The target is a nuclear transport factor 2 family protein from the Terrabacteria group.

Target sequence: MTTEQAMKAALQHYIDGFNAGDAEAILSLFAEHATLEDPVGGPVREGRQAISEFCQRATASGAKLTLVAPITGSHSNAAAMAFIADTVRNGKRVNIQAIDVMTFDDSGKIASMRAYWGPEDLKIL

Starting binder sequence: MSKKESKKATQIIFKLLFYLLSEPEDDEEEDEDGFSNEEMKEMVEKLQKKGYKSKFADILLKIFQ

Predicted structure:
């Protein structure tokens, strides 16, 4: 059984691993058959290989994730975080405001991740 | 544009969005199977000529400018 504190710690570890560029640390948070949908409405990645590819490319991007509110738990096996991702692409500063919602399995691993952001949440600065 | 064509176009746009946003910053040879900025721009413009409309497609083109 996964506690609220353990779920919040896992989301914080995701942020820390992302900002450290540590794809292995992030990947280790996911269950073997987890799903990842980023953004919601795009392709869904399933399983360790597909999620590993996401982790490798996303952490290599140099993007920095900053929480904009405390991580939020639930009365169930889910927790969420709101953050801003900052990066530079093609000489332009890009800022994405997103909300990630994660569900957890009984072992405390991420069973699913859904990242909410649409076109109006991405700004070219 | 048919529903099937529109769904395929949306998948292409999300794929390009991911590649663009997750591209490494280093100068090292990155992606032998990747697309240049010009190639990605051309792909998006072709979809728009077929009637595909998406705010994400507009954003991709702004980044390529």
């Amino acid at each position: 059984m996964t506690t609220e504190q353990a779920m919040k710690a896992a989301l914080q570890h995701y942020i820390d691993g992302f900002n450290a560029g540590d794809a292995e640390a992030i990947l280790s948070l996911f269950a073997e058959h987890a799903t990842l949908e980023d953004p919601v409405g795009g392709p869904v990645r399933e399983g360790r290989q597909a999620i590993s590819e996401f982790c490798q490319r996303a952490t290599a991007s140099g993007a920095k994730l900053t929480l904009v509110a405390p991580i939020t738990g639930s009365h169930s096996n889910a927790a969420a975080m709101a953050f801003i991702a900052d990066t530079v692409r093609n000489g332009k500063r890009v800022n994405i405001q997103a909300i990630d919602v994660m569900t957890f399995d009984d072992s405390g691993k991420i069973a699913s991740m859904r990242a909410y952001w649409g076109p109006e949440d991405l700004k070219i600065l | 544009m048919s529903k099937k064509e529109s769904k395929k176009a949306t998948q292409i746009i999300f794929k390009l969005l991911f590649y663009l946003l997750s591209e490494p910053e280093d100068d090292e040879e990155e992606d032998e199977d990747g697309f240049s900025n010009e190639e990605m721009k051309e792909m998006v413009e072709k979809l728009q000529k077929k009637g595909y409309k998406s705010k994400f497609a507009d954003i991709l083109l702004k980044i390529f400018q």

All structures and shifts in binding described here were computed, not measured.

The variant with Ser22Thr, Asn37Lys and Phe64Thr looked like a better predicted binder than the starting design, which could not be placed reliably on the target. The binder's loop residue Thr22 now hydrogen-bonded to target Arg57 and rested against it and Ser61. Lys37 in helix 2 lay against target Asn90, to which Thr64 in helix 3 made a backbone hydrogen bond. No single change could be credited, and all three formed the new baseline.

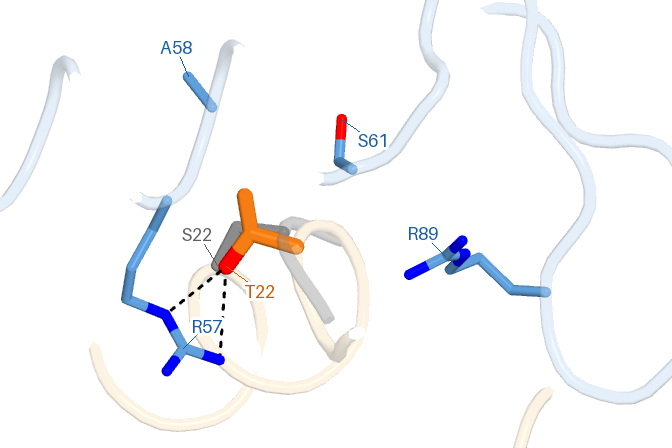
Ser22Thr near target Arg57, Ala58, Ser61 and Arg89, with the old side chain gray, the new one orange and target residues blue. Only one of the repeated predictions is pictured each time, with dashes for its possible hydrogen bonds; the text follows the consensus of the predictions, so the two can differ.

For Leu21Ala with Phe56Ile, the prediction in a word was worse, and by a wide margin. Binder Leu21 in helix 1 had made a backbone hydrogen bond to target Arg89, while Phe56 in helix 3 had covered target Trp117, Gly118 and Pro119. The variant had no dependable binding position. Both changes removed nonpolar surface, a plausible cause, though their effects could not be separated.

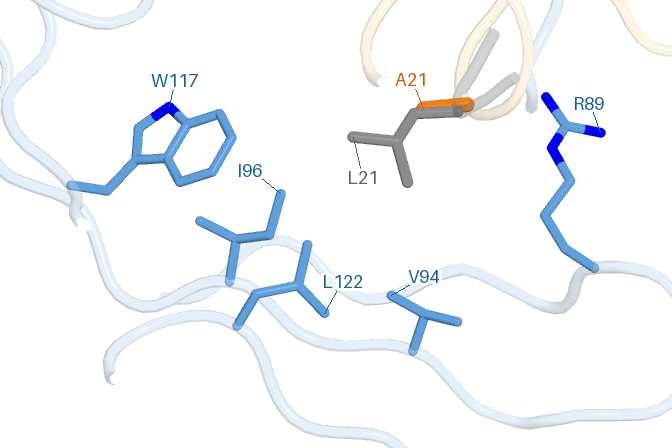
Leu21Ala near target Arg89, Val94, Ile96, Trp117 and Leu122.

Once Leu21Pro was introduced, the predicted interaction weakened, and the binder's placement became uncertain. Proline lacks an amide hydrogen and restricts the backbone, so it may have distorted the end of helix 1, where Leu21 had bonded to target Arg89.

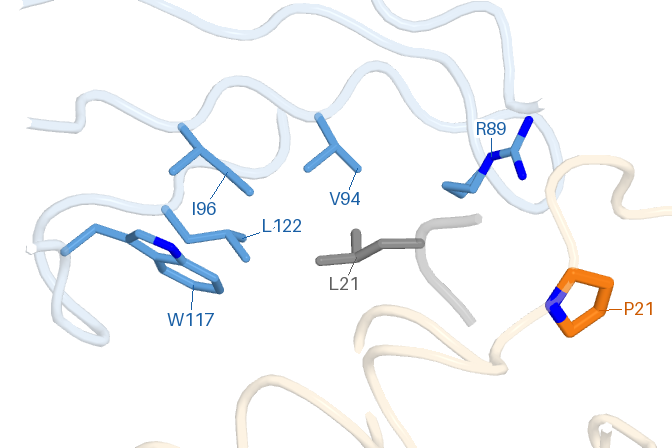
Leu21Pro, laid onto the baseline's pose, near target Arg89, Val94, Ile96, Trp117 and Leu122.

In the presence of Asp31Glu and Ile59Leu, predicted binding appeared essentially unaffected. The binder's loop residue Asp31 had formed a salt bridge with target Arg57, which the longer Glu31 only grazed. In helix 3, Leu59 sat against target Pro119 and Leu122 just as isoleucine had. The salt bridge seemed dispensable and the similarly sized nonpolar side chain acceptable, but neither change was kept.

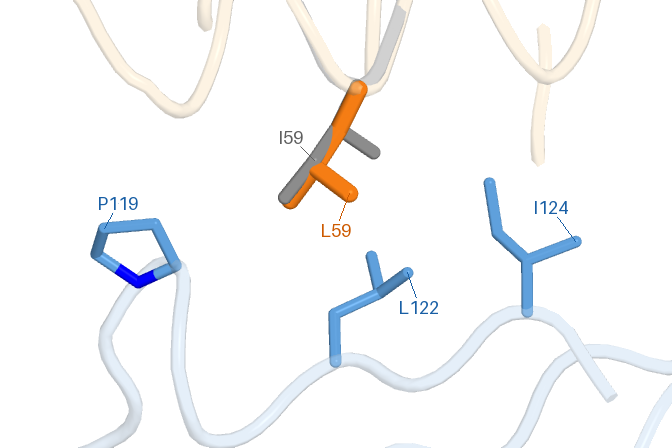
Ile59Leu near target Pro119, Leu122 and Ile124.

Engineered into the baseline, Lys55Thr and Ile59Met loosened predicted binding. Binder Lys55 in helix 3 had laid its chain against target Pro119 and paired its charge with Glu120, a salt bridge that short, neutral threonine cannot make. Methionine also put a more flexible chain where Ile59 had met target Pro119 and Leu122. No clear arrangement emerged, and either change could have been responsible.

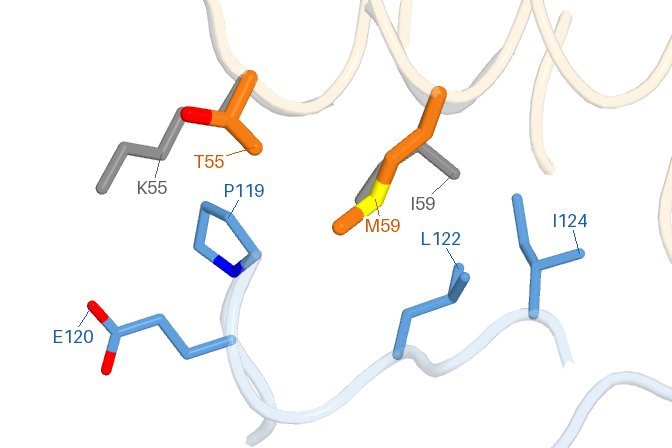
Ile59Met and Lys55Thr near target Pro119, Glu120, Leu122 and Ile124.

The Leu21Tyr variant looked like a worse predicted binder than the baseline and could not be positioned with confidence. Leucine's bond to target Arg89 had come from the backbone, so that contact did not explain the result. With smaller side chains also faring poorly, the site may have required leucine's particular size and shape.

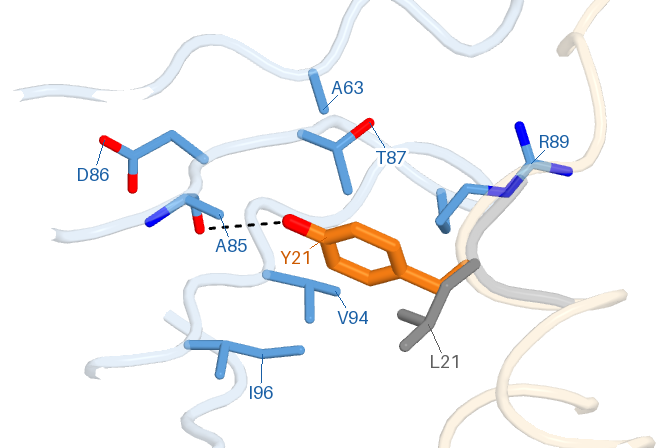
Leu21Tyr near target Ala85, Thr87, Arg89, Val94 and Ile96.

The computed verdict on Glu23Ser with Asp31Glu was neutral. In the binder's loop, Ser23 retained the backbone hydrogen bond to target Arg89. Glu31 made no lasting contact in place of the salt bridge to target Arg57, and binder Phe18 slipped off target Arg45. Neither acidic side chain seemed essential, and the baseline stayed unchanged.

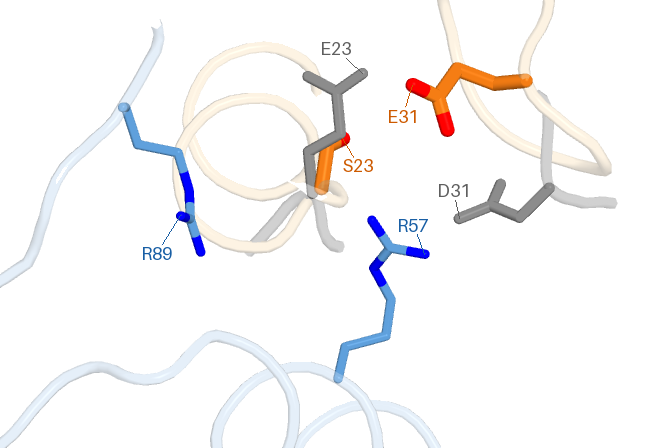
Glu23Ser and Asp31Glu near target Arg57 and Arg89.

With Glu23Phe and Ile59Met introduced, the modelled interaction weakened and no trustworthy pose remained. A large ring had entered the loop where binder Glu23 bonded to target Arg89, and methionine again replaced the isoleucine against target Pro119 and Leu122. Met59 had now appeared in two poorer variants, which made it suspect, although it was never tested alone.

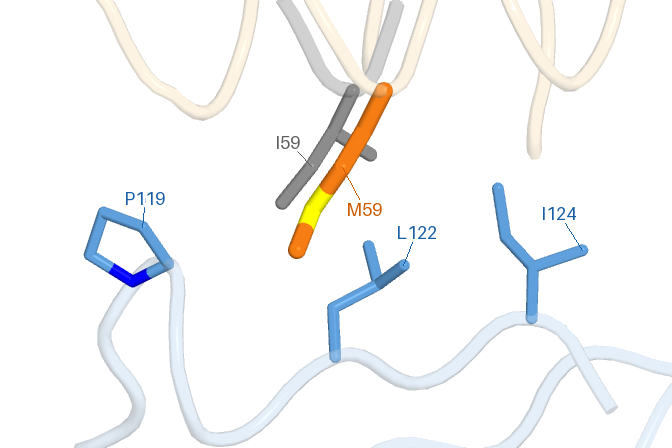
Ile59Met near target Pro119, Leu122 and Ile124.

In the presence of Leu21Phe, Glu25Gln and Asp33Asn, predicted binding appeared diminished, with the binder's location unresolved. Gln25 lacked the charge behind binder Glu25's salt bridge to target Arg89, whereas Asp33 had held no consistent contact. The poor showing of Phe21 echoed that of tyrosine, but the lost loop charges could also have contributed.

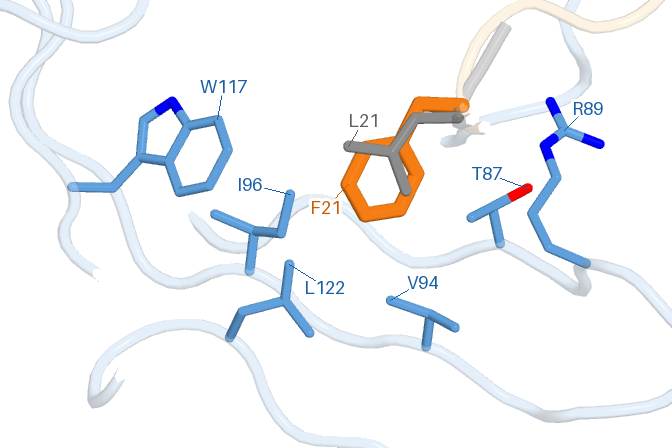
Leu21Phe near target Thr87, Arg89, Val94, Ile96, Trp117 and Leu122.

Built into the baseline, Ile59Trp and Ile63Tyr reduced predicted binding and left the pose in doubt. On helix 3, Ile59 had touched target Pro119 and Leu122, while Ile63 had touched Ile124 and made a backbone hydrogen bond to Asn90. Two large aromatic side chains may have been too much for a face that fitted with compact aliphatic ones.

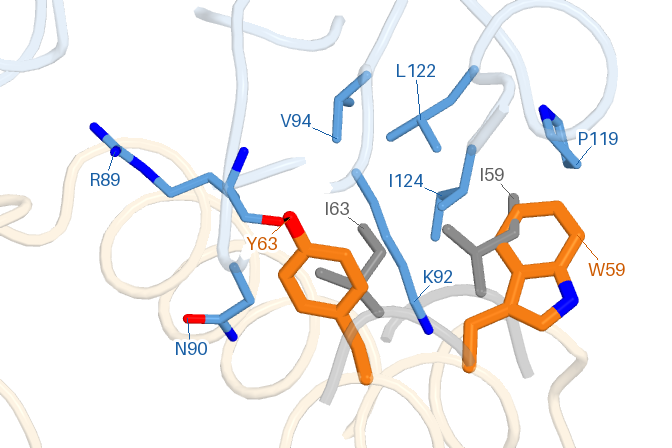
Ile63Tyr and Ile59Trp near target Arg89, Asn90, Lys92, Val94, Pro119, Leu122 and Ile124.

The variant with Glu23Ser alone looked like neither a better nor a worse predicted binder than the baseline. The backbone hydrogen bond to target Arg89 survived, suggesting that glutamate's charge added little despite the nearby arginines. The change was not adopted.

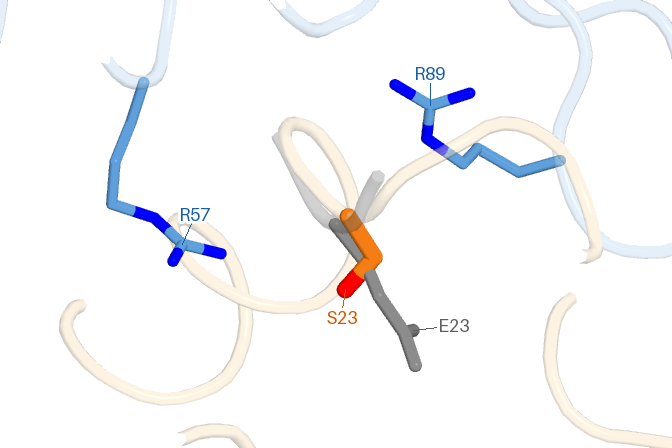
Glu23Ser near target Arg57 and Arg89.

Taken together, Phe18Tyr, Pro24Glu and Ile63Arg could be summed up as predicted to be far worse. Binder Phe18 in helix 1 had nestled against target Arg45, Phe54 and Arg57, Pro24 had only brushed Arg57 and Arg89, and Ile63 had met Ile124 and bonded to Asn90. No reliable complex was found. Added polarity at two nonpolar contacts, or a less rigid loop, might have accounted for this.

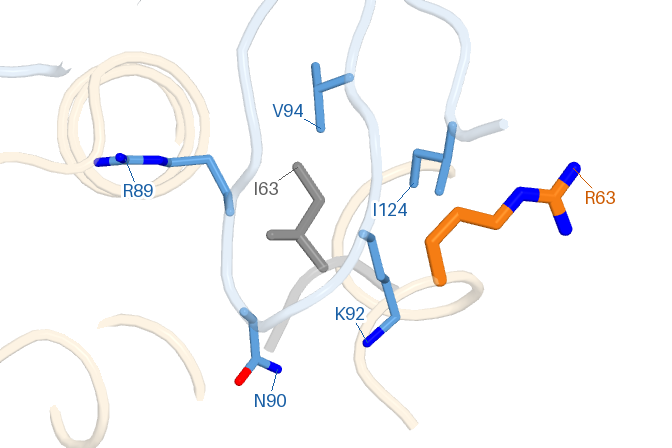
Ile63Arg, laid onto the baseline's pose, near target Arg89, Asn90, Lys92, Val94 and Ile124.

Once Glu23Ser and Thr64Leu were introduced, the predicted interaction strengthened. Binder Ser23 kept its backbone bond to target Arg89 and added a hydrogen bond to Arg57. Leu64 kept the backbone bond to target Asn90, and neighboring Ile63 came to rest on Arg89. Since Glu23Ser alone had been neutral, the gain pointed to Leu64 or to the combination, perhaps because leucine suits a helix better than threonine. Both entered the baseline.

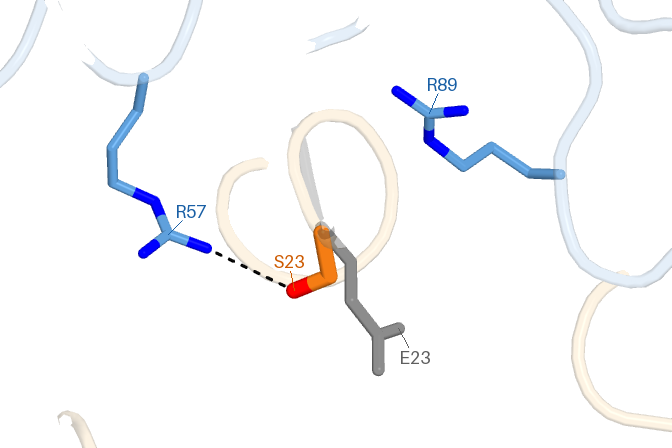
Glu23Ser near target Arg57 and Arg89.

In the presence of Phe14Tyr and Lys62Glu, predicted binding appeared enhanced. In helix 1, Tyr14 lay across the same target loop residues as phenylalanine: Pro39, Gly41, Gly42 and Pro43. In helix 3, Glu62 touched target Ile124 as lysine had. These unchanged contacts did not explain the improvement or show which change mattered. Both were carried forward.

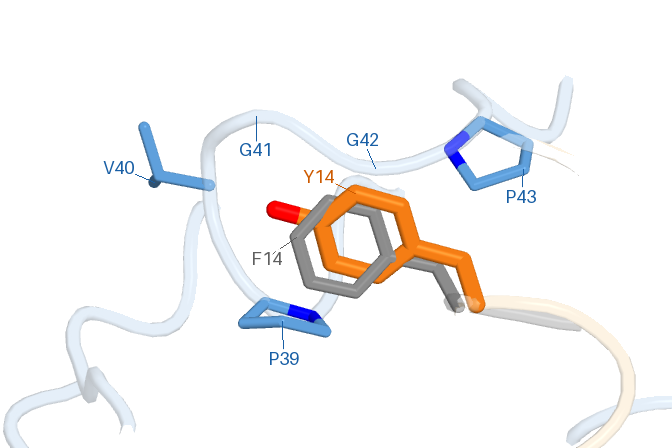
Phe14Tyr near target Pro39, Val40, Gly41, Gly42 and Pro43.

Engineered into this baseline, Phe18Gln loosened predicted binding. Binder Gln18 hydrogen-bonded to target Arg45 and the backbone of Asp38, and Thr22 gained contact with Ala58. However, the ring's packing against target Arg45, Phe54 and Arg57 was gone. The new hydrogen bonds apparently could not repay that loss, as can happen when polar groups must shed water to form them.

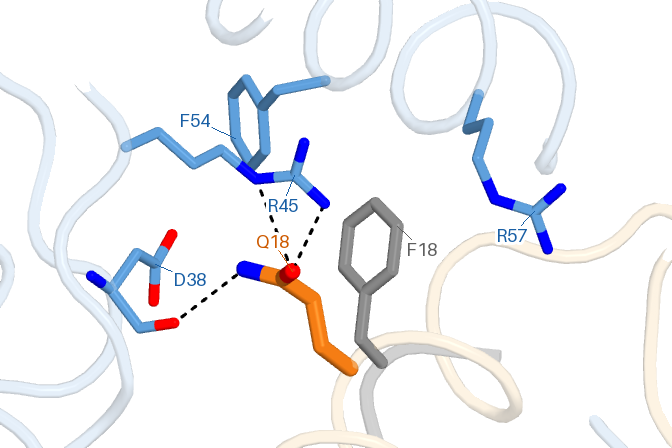
Phe18Gln near target Asp38, Arg45, Phe54 and Arg57.

The variant with Lys37Gln and Lys55Ile looked like a much worse predicted binder than the baseline. Binder Gln37 still hydrogen-bonded to target Asn90 but no longer packed against it, and Ile55 still touched Pro119 but could not form the salt bridge to Glu120. Binder Leu17 and Leu21 gained contacts with target Leu122 and Val94, respectively. Helix 3, however, lost Ile59's contact with Pro119 and the backbone bonds from Ile63 to Lys92 and Leu64 to Asn90. One or both lysines probably helped seat that helix.

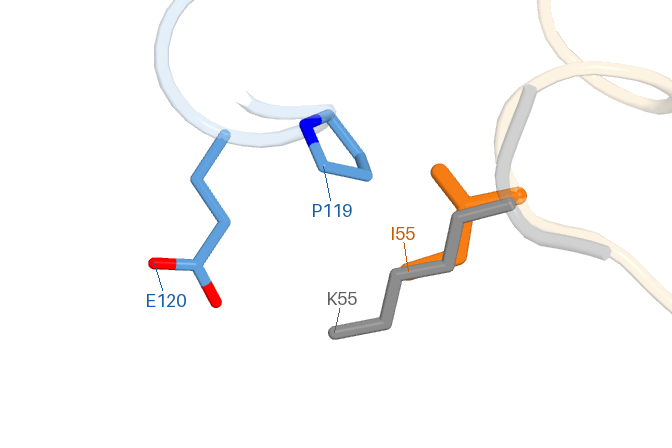
Lys55Ile near target Pro119 and Glu120.

In a word, the prediction for Ser23Gly was better. Serine had by then held only its backbone bond to target Arg89, and Gly23 kept it while adding a backbone-to-backbone hydrogen bond with Arg57. Binder Thr22 gained backbone bonds to both arginines and contact with Ala58, while Leu21 gave up its bond to Arg89. Glycine's small size and conformational freedom likely let the loop settle closer. This variant became the baseline.

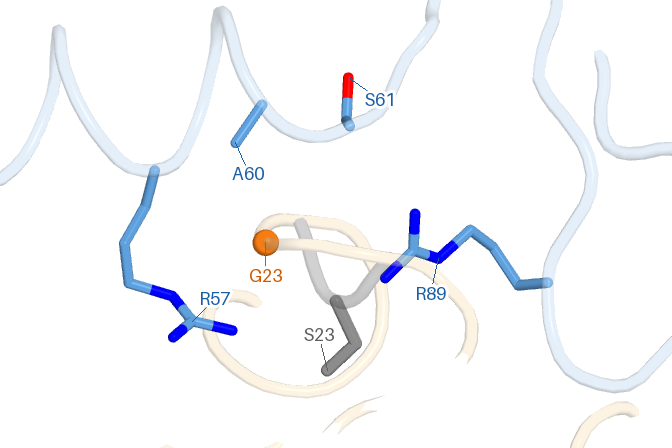
Ser23Gly near target Arg57, Ala60, Ser61 and Arg89.

Once Gly23Leu was introduced, the predicted interaction weakened sharply. The backbone bond to target Arg89 persisted, but those from binder positions 22 and 23 to Arg57 disappeared. Binder Leu21 regained its bond to Arg89 yet left target Trp117 and Leu122, and a new bond from binder Gln11 to the backbone of target Gly41 did not compensate. A bulky side chain seemed to displace the loop and the adjoining helix end.

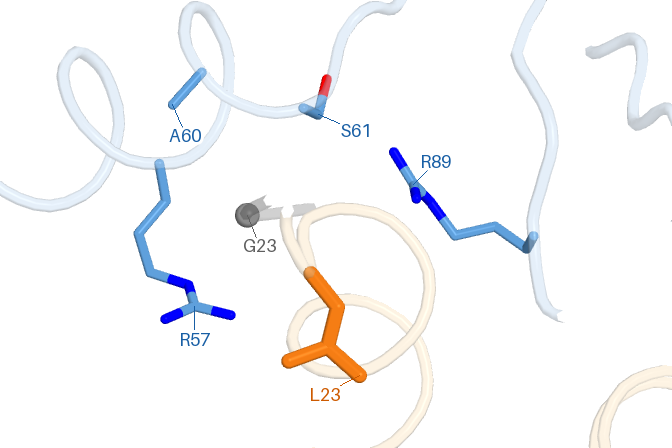
Gly23Leu near target Arg57, Ala60, Ser61 and Arg89.

The best design overall was the Ser23Gly variant, which differed from the start by Phe14Tyr, Ser22Thr, Glu23Gly, Asn37Lys, Lys62Glu and Phe64Leu. It was predicted to bind far better than the starting design, with a confidently modelled interface.

Final binder sequence: MSKKESKKATQIIYKLLFYLLTGPEDDEEEDEDGFSKEEMKEMVEKLQKKGYKSKFADILLEILQ

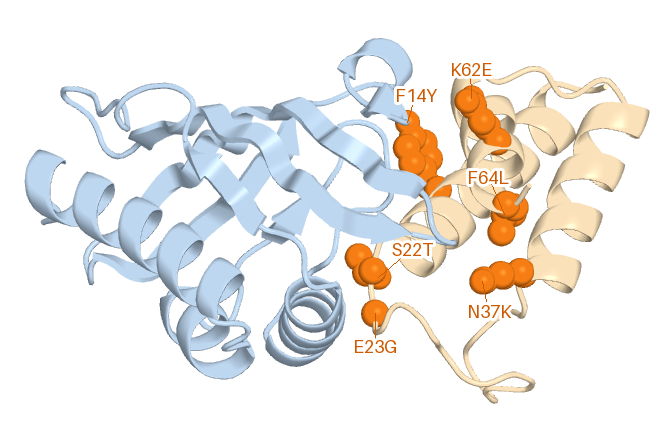
The whole final complex, with the target pale blue, the binder pale orange and side chains that differ from the start as orange spheres.

The predictions favored two binder helices with nonpolar faces and a close-fitting loop. Helix 1 carried an aromatic ring at position 14 over the target's Pro39 to Pro43 loop, phenylalanine at 18 against Arg45, Phe54 and Arg57, and leucines at 17 and 21 against Trp117, with Leu21 also reaching Leu122. In the loop, threonine at 22 and glycine at 23 engaged target Arg57 and Arg89, largely through the backbone.

On helix 3, the favored residues were lysine at 55 for target Glu120, phenylalanine at 56 over Trp117 to Pro119, isoleucine or leucine at 59 against Pro119 and Leu122, and isoleucine at 63 against Arg89, Val94 and Ile124. The backbone of binder residues 63 to 65, supported by Lys37, held the target's Asn90 to Lys92 turn. Glu62 and Leu64 belonged to improved variants but were never tested alone.

The clearest things to avoid, according to the predictions, were replacing binder Leu21, trading the Phe18 ring for a polar amide, and putting a bulky nonpolar side chain at position 23. Evidence from combined changes also argued against removing Lys37 or Lys55, shrinking Phe56, or placing methionine or tryptophan at 59 and tyrosine or arginine at 63.